# Mutating a minibinder against an ABM domain-containing protein

The target was an ABM domain-containing protein from Pseudomonadota, and the starting design was a helical minibinder of 84 residues.

Target sequence: MDQCDIGDDTMIAMTVSLAVVPDSGEAFERVFAVQAAAVRANEPGNRLYELFRSQTVPNSYTLVEIYEGEAALAAHRASAHMAASRPQIAPFLAGPPALHAFEVVSHVG

Starting binder sequence: MSEEEREREEIRRLLEAFLEYVEEYGVLFEDFKRVYLEYAKGDEELIEAAKKLESKEEAKRFARRLSEKDPGLFKKLFYYVLPF

Structure prediction before any mutation:
Amino acid sequence: MDQCDIGDDTMIAMTVSLAVVPDSGEAFERVFAVQAAAVRANEPGNRLYELFRSQTVPNSYTLVEIYEGEAALAAHRASAHMAASRPQIAPFLAGPPALHAFEVVSHVG
Amino acid sequence: MSEEEREREEIRRLLEAFLEYVEEYGVLFEDFKRVYLEYAKGDEELIEAAKKLESKEEAKRFARRLSEKDPGLFKKLFYYVLPF
Repeated sequence: MDQCDIGDDTMIAMTVSLAVVPDSGEAFERVFAVQAAAVRANEPGNRLYELFRSQTVPNSYTLVEIYEGEAALAAHRASAHMAASRPQIAPFLAGPPALHAFEVVSHVG
Repeated sequence: MSEEEREREEIRRLLEAFLEYVEEYGVLFEDFKRVYLEYAKGDEELIEAAKKLESKEEAKRFARRLSEKDPGLFKKLFYYVLPF
């Protein structure tokens, strides 16, 4: 008897490039930390949710996300905590994020 | 560049990104429809159009109409449905 998974077995990664309003990076990072904590607390299907600050481009960040599958990613996008967080993040964004999706082929950790 | 011109260019950039997100991630237009219907007020023509959305192409046309007719609301909703 096999366990029925909600989605396929392949984990999904997203990268999100964010341009942030100048001189607001510390405040953005604090607000984002609240969002990240909510993801950690409420999303058992999230395997990674890390925000990186560029060392070379001012006001530039990359978020890397990993989910157990399509169902976990859909649950993330539809969650009440994300709906509450998006208005808090929106004022910091200097333009539309660049998003890319990937299948995870190797994951350590 | 004038303030008005800057705002129009910003809306254009957001619209281009939204159209790409709809094409790439399909599910986003359903979220946009739901959120629009929660926040829309007074524009019965757009509200009726939103209720009838069934395809990516209809969602793209709706987003173009909304961005032209109520760019402020379009911008607000764009950031409410970001898939990250």

All structures were modelled, and each mutation's effect on binding was computed rather than measured.

The binder's first helix lay along a target loop and the strand after it. Binder L14 and A17 rested on target P96, while binder Y21 hydrogen-bonded to the backbone of target P97 and touched target L99. Just past that helix, binder Y25 lay across the target's strands.

From the fifth helix, binder F78 touched target P96, binder Y79 met target A90 and L93, and binder Y80 met target P87. The binder ended in a short tail, L82, P83 and F84, which reached toward hydrophobic residues on the target's strands.

Each round mutated the best binder so far, called the parent, and was compared with it.

## Round 1: Y79M/L82K

Binder Y79 leaned on target A90 and L93, while binder L82 touched target P97 and hydrogen-bonded through its backbone to target R86. Replacing both was predicted to impair binding severely. The variant could not be placed reliably, so its contacts were unknown. Losing an aromatic ring or putting a charge beside the target proline could each have been responsible.

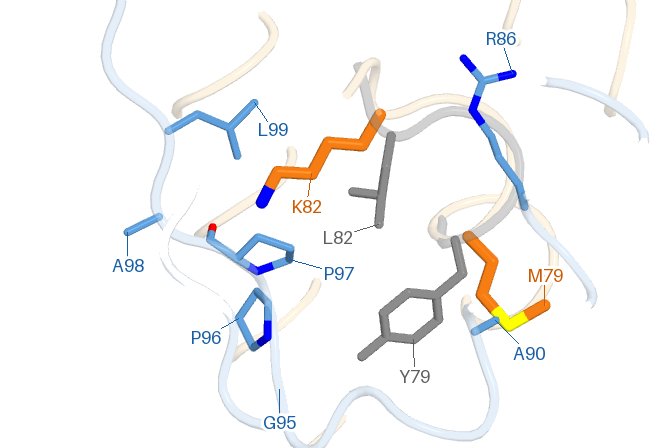
Y79M/L82K laid onto the parent's pose, with old side chains in gray, new ones in orange and target residues, including R86, A90 and P97, in blue. In every panel, a dashed line is a polar contact in that particular model; the description keeps to bonds found in a majority of the models.

## Round 2: P83D

In the binder's tail, P83 sat against target R77 and L99. With aspartate there, computed binding went down sharply, and no dependable model of the complex emerged. Proline offers a nonpolar ring and restricts the backbone, and aspartate probably replaced neither function.

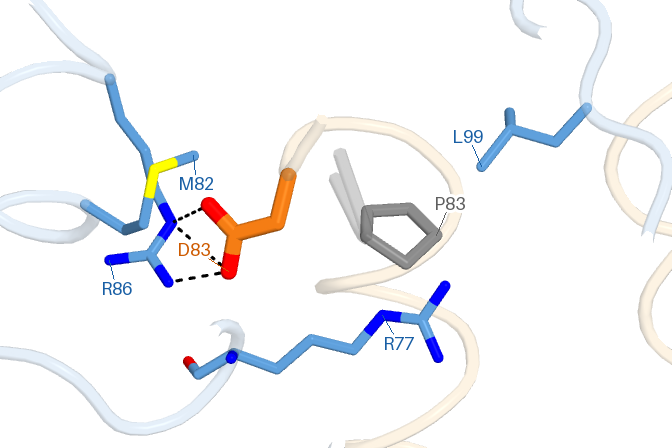
P83D with target R77, M82, R86 and L99.

## Round 3: F84Q

The binder's last residue, F84, nestled among target V16, L18, L63 and P97, its backbone hydrogen-bonded to target Y49. Glutamine was predicted to impair binding. Its position remained uncertain, but a polar amide was likely a poor match for such hydrophobic surroundings.

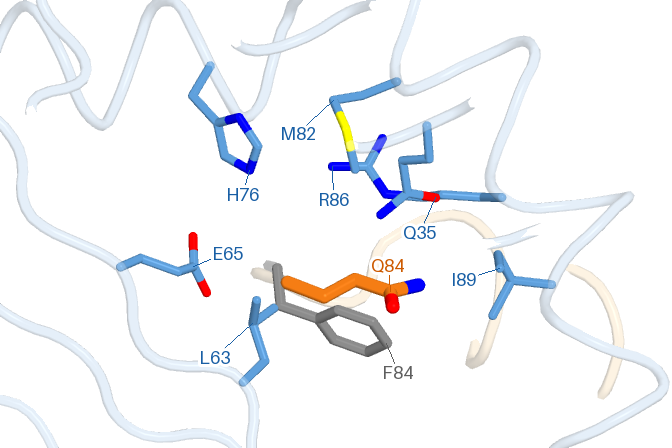
F84Q near target Q35, L63, E65 and H76.

## Round 4: L14T/F84A

This round shortened both binder L14, which touched target P96, and binder F84, which met the hydrophobic cluster around target V16. Computed binding went down, and the binder had no well-defined placement. Alanine may have left the cluster poorly covered, although its effect could not be separated from the threonine's.

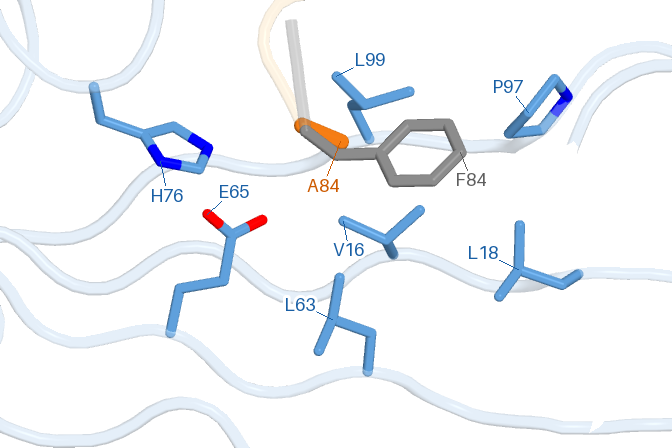
F84A among target V16, L18, L63 and P97.

## Round 5: Y21E/V81E

Binder Y21 bonded to the backbone of target P97 and lay against target L99, whereas binder V81 only grazed target R86. Glutamate at both positions brought a large drop in computed binding, with no trustworthy contacts to inspect. A charged glutamate side chain cannot donate a hydrogen bond as tyrosine does, which was one plausible cause, but neither mutation was tried alone.

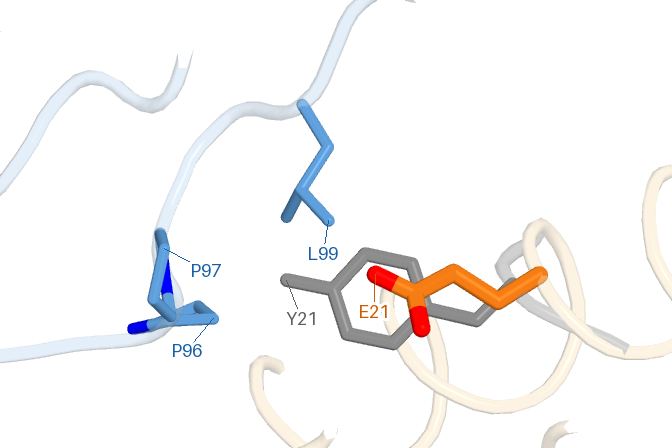
Y21E laid onto the parent's pose, beside target P96, P97 and L99.

## Round 6: P83D/F84N

Polar residues replaced binder P83, which touched target R77 and L99, and binder F84, which touched the cluster around target V16. The pair was predicted to impair binding greatly, and the modelled arrangement was unreliable. P83D alone had already caused a large loss, so this said little about the asparagine.

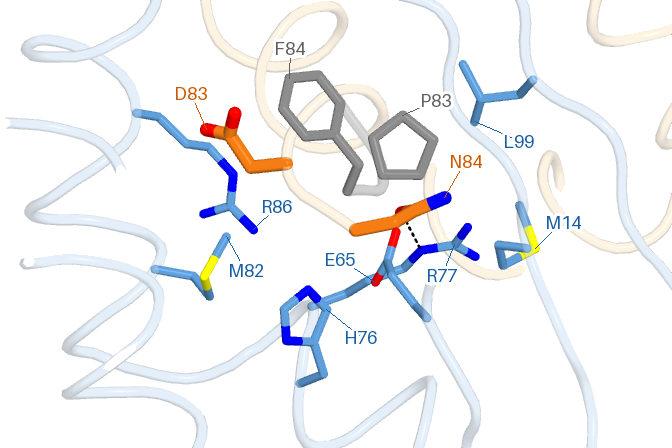
P83D/F84N with target M14, H76, R77 and L99.

## Round 7: L82E

Binder L82 used its side chain to meet target P97 and its backbone to bond with target R86. Computed binding fell steeply with glutamate, and the variant found no convincing position. Both charges had now appeared here in much poorer variants, suggesting a need for a nonpolar side chain despite the nearby target arginine. The starting design remained the parent.

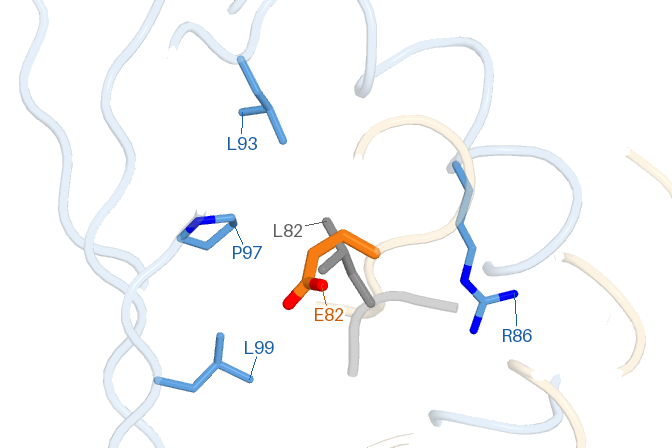
L82E near target R86, L93, P97 and L99.

## Round 8: Y25I

In the loop after the binder's first helix, Y25 lay on target M14, L99 and A101. Isoleucine was predicted to improve binding greatly, and this variant became the parent.

Binder I25 still touched target M14 and L99 but no longer target A101. Its neighbour, binder E24, now rested on target L99 and H100 and hydrogen-bonded to the backbone of target A101. Elsewhere, binder Y80 lost its contact with target P87, and binder L82 its contact with target P97. The smaller side chain probably let the end of the helix settle against the strand, an example of a mutation acting through its neighbours.

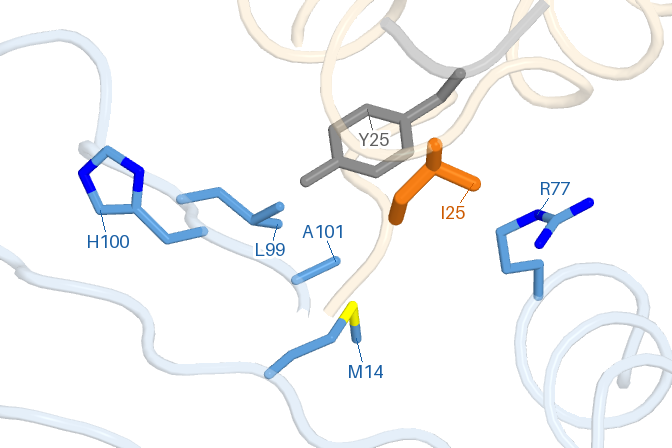
Y25I with target M14, L99, H100 and A101.

## Round 9: D31L/P83T

In the new parent, D31 on the binder's second helix formed a salt bridge with target R77, and binder P83 touched target L99. Mutating both sent computed binding far down and left the binder's placement unresolved. Leucine cannot form a salt bridge and threonine lacks proline's rigidity, so either change might have contributed.

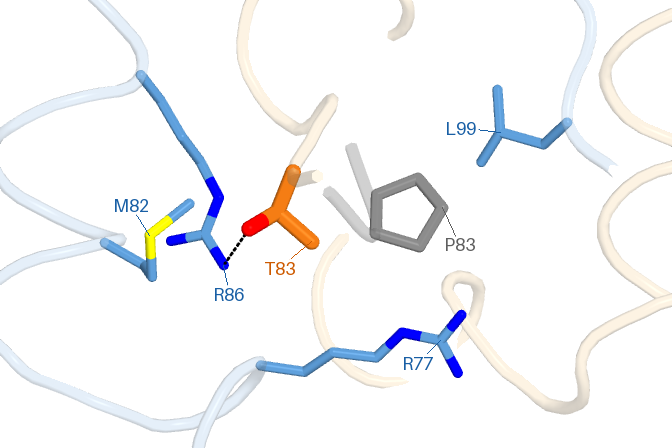
P83T beside target R77, M82, R86 and L99.

## Round 10: D31E

This mutation kept the charge of binder D31, the partner of target R77, while lengthening its side chain by one carbon. It was predicted to impair binding. Binder E31 made no persistent contact with the target, although binder I25 now touched target R77. The salt bridge apparently depended on geometry as well as charge.

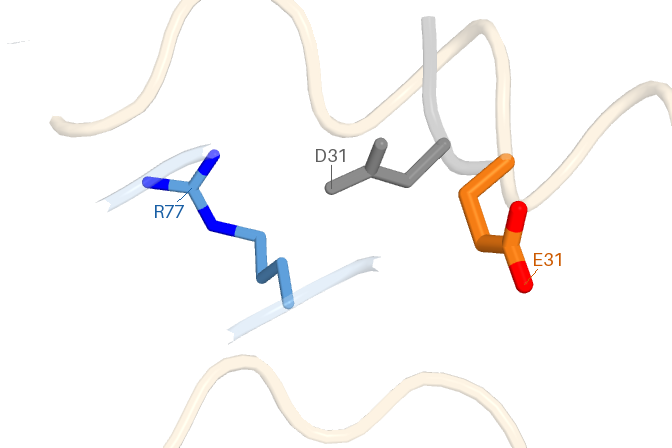
D31E and target R77.

## Round 11: E24F

Binder E24 lay along target L99 and H100 and bonded to the backbone of target A101. Computed binding went down when phenylalanine took its place.

The ring found no lasting partner. Binder Y21 also stopped resting on target P97, and the salt bridge from binder D31 to target R77 disappeared, though binder L82 regained target P97. The hydrogen bond from binder E24 may have helped align the wider interface.

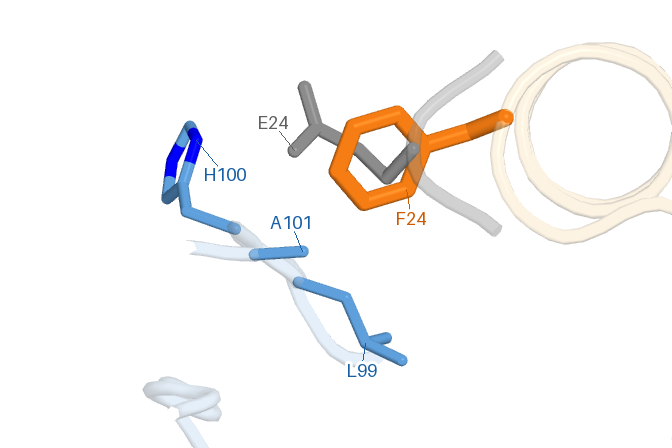
E24F with target L99, H100 and A101.

## Round 12: R13F

On the binder's first helix, R13 rested against target P96. Phenylalanine here was predicted to impair binding heavily. Binder F13 still touched that proline, but binder E24 lost its hold on target L99, H100 and A101. The rigid ring may have shifted the helix, preserving the local contact at the expense of those several turns away.

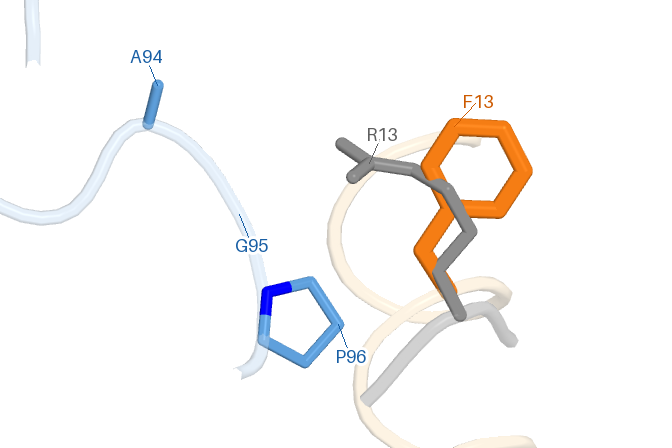
R13F beside target A94, G95 and P96.

## Round 13: L14H

Binder L14 also lay against target P96. With histidine, computed binding went up, and L14H joined Y25I in the parent. Binder H14 kept the proline contact, and binder F84 gained one with target L99. Flat rings often stack well on proline, which might explain the benefit, although the contacts alone did not establish it.

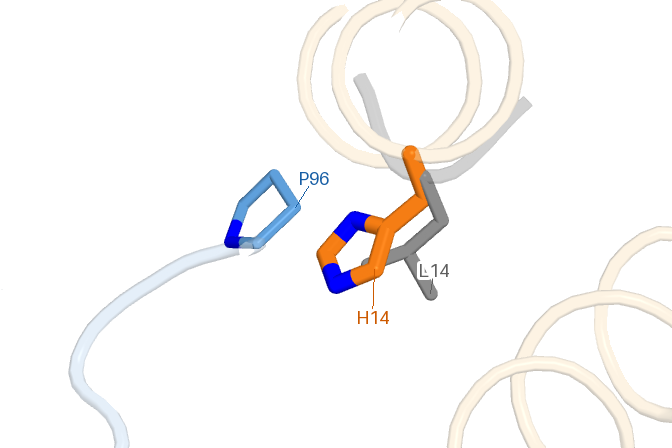
L14H and target P96.

## Round 14: V27P/Y80L

Both binder residues were peripheral: V27 on the second helix brushed target R77, and Y80 on the fifth scarcely reached target R86. Together the mutations were predicted to improve binding, and both were carried forward.

Binder P27 and L80 touched the same partners just as lightly, so the contacts did not explain the gain. Proline can stabilize the start of a helix, but neither mutation could be credited individually.

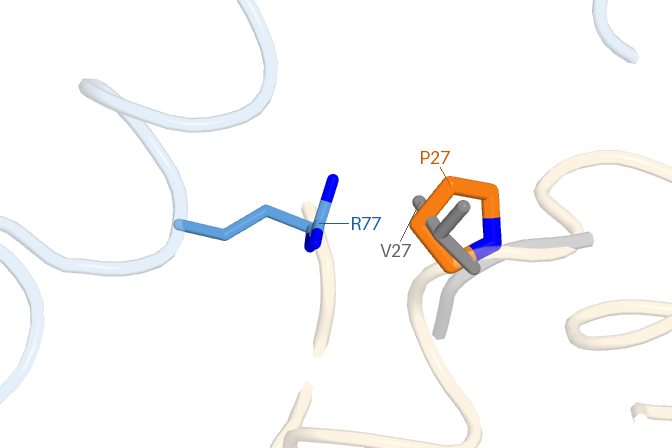
V27P near target R77.

## Round 15: L80F/V81A

Binder L80 and V81 each made only glancing contact with target R86. Enlarging the first and shrinking the second lowered computed binding. Binder F80 skimmed target R86 and P87, binder A81 skimmed target R86, and binder D31 added close contact with target R77. These small differences offered no clear reason for the loss.

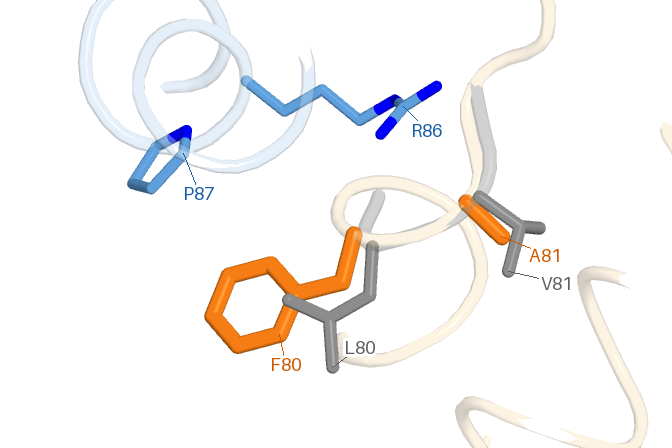
L80F/V81A with target R86 and P87.

## Round 16: P83D

Aspartate was tried again at binder P83, which in this parent touched target R77 and L99. Computed binding dropped by a wide margin.

This time the contacts could be read: binder D83 formed a salt bridge with target R77 but did not reach target L99. Binder E24 and F84 also lost target L99, and binder I25 lost target L73. Meanwhile, binder F84 picked up target I89 and L93, and binder L82 met target P97. The tail seemed to have shifted, with the new salt bridge failing to repay the disrupted nonpolar fit.

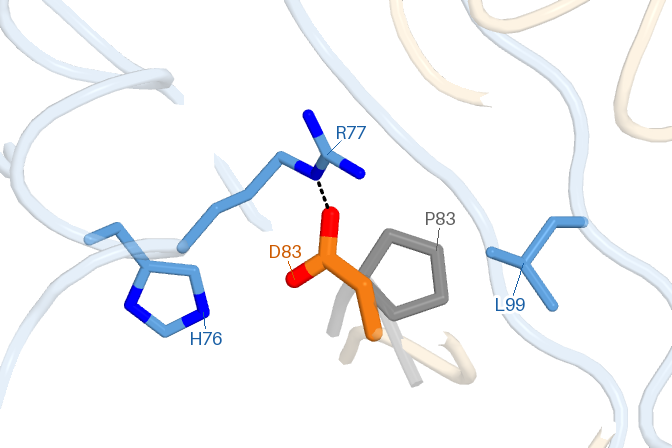
P83D among target H76, R77 and L99.

## Round 17: F84I

Binder F84 now touched target V16, L18, L63, P97 and L99, and its backbone bonded to target Q35 and Y49. Isoleucine left computed binding about the same, and the parent kept phenylalanine.

Binder I84 retained only the contact with target V16 and the bond to target Y49, while binder L82 regained target P97. Set beside the glutamine result, this suggested that hydrophobic bulk mattered more here than an aromatic ring.

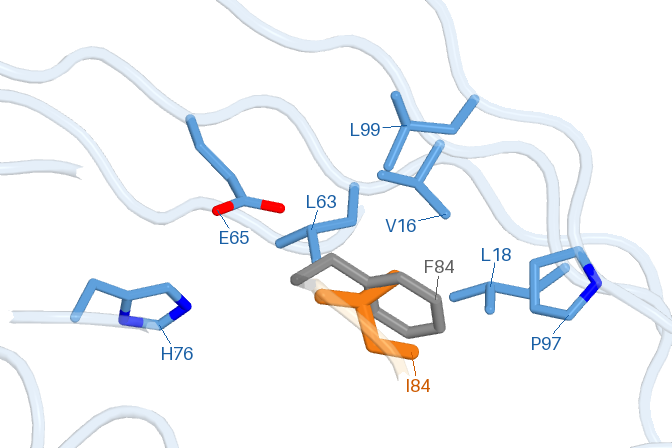
F84I with target V16, L18, L63, P97 and L99.

## Round 18: I25F

Binder I25 fitted among target M14, L73, R77 and L99. Phenylalanine was predicted to impair binding severely and was not kept. Binder F25 touched target L73 and R77 but lost target M14 and L99, and binder E24 also parted from target L99. As with the original tyrosine, an aromatic ring was probably too bulky for this spot.

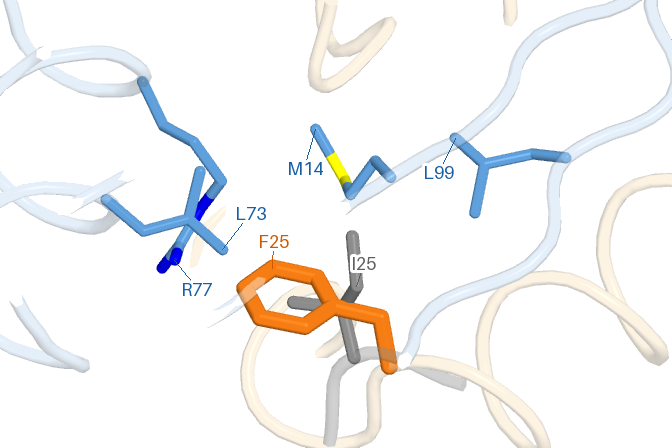
I25F among target M14, L73, R77 and L99.

## The resulting design: L14H/Y25I/V27P/Y80L

The best design was the parent established in round 14, predicted to bind far better than the start and modelled with a confident interface.

Final binder sequence: MSEEEREREEIRRHLEAFLEYVEEIGPLFEDFKRVYLEYAKGDEELIEAAKKLESKEEAKRFARRLSEKDPGLFKKLFYLVLPF

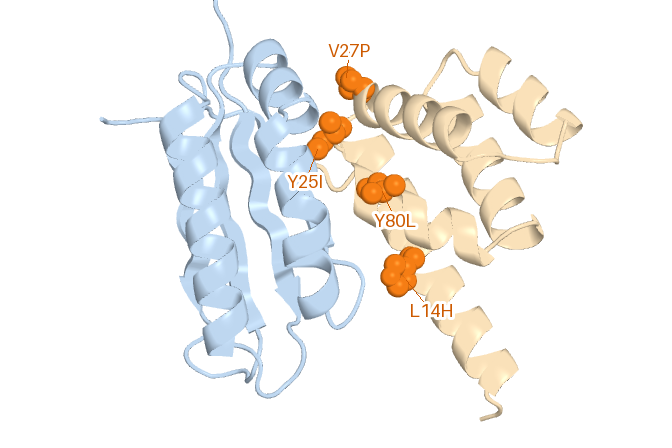
The whole final complex, with the target in pale blue, the binder in pale orange and the side chains changed by L14H/Y25I/V27P/Y80L as orange spheres.

## What this target wants from a binder

The predictions favored a nonpolar binder tail: leucine at 82, proline at 83 against target R77 and L99, and a sizeable hydrophobic residue at 84, either phenylalanine or isoleucine, facing target V16. The tail's backbone supplied hydrogen bonds to target R86 and Y49.

Around target L99, they favored isoleucine at binder position 25, the source of the largest predicted gain, with binder Y21 and E24 bonding to the target's backbone. At binder position 31, aspartate suited target R77 better than glutamate did.

Target P96 was surrounded by binder R13, H14, A17 and F78, with histidine preferred to leucine at 14, while binder Y79 covered target A90 and L93. Binder P27 and L80 were favored as a pair, for unclear reasons.

The predictions argued against charged or polar side chains in the binder's tail, even where a salt bridge was available, and against aromatic rings at binder positions 13, 24 and 25.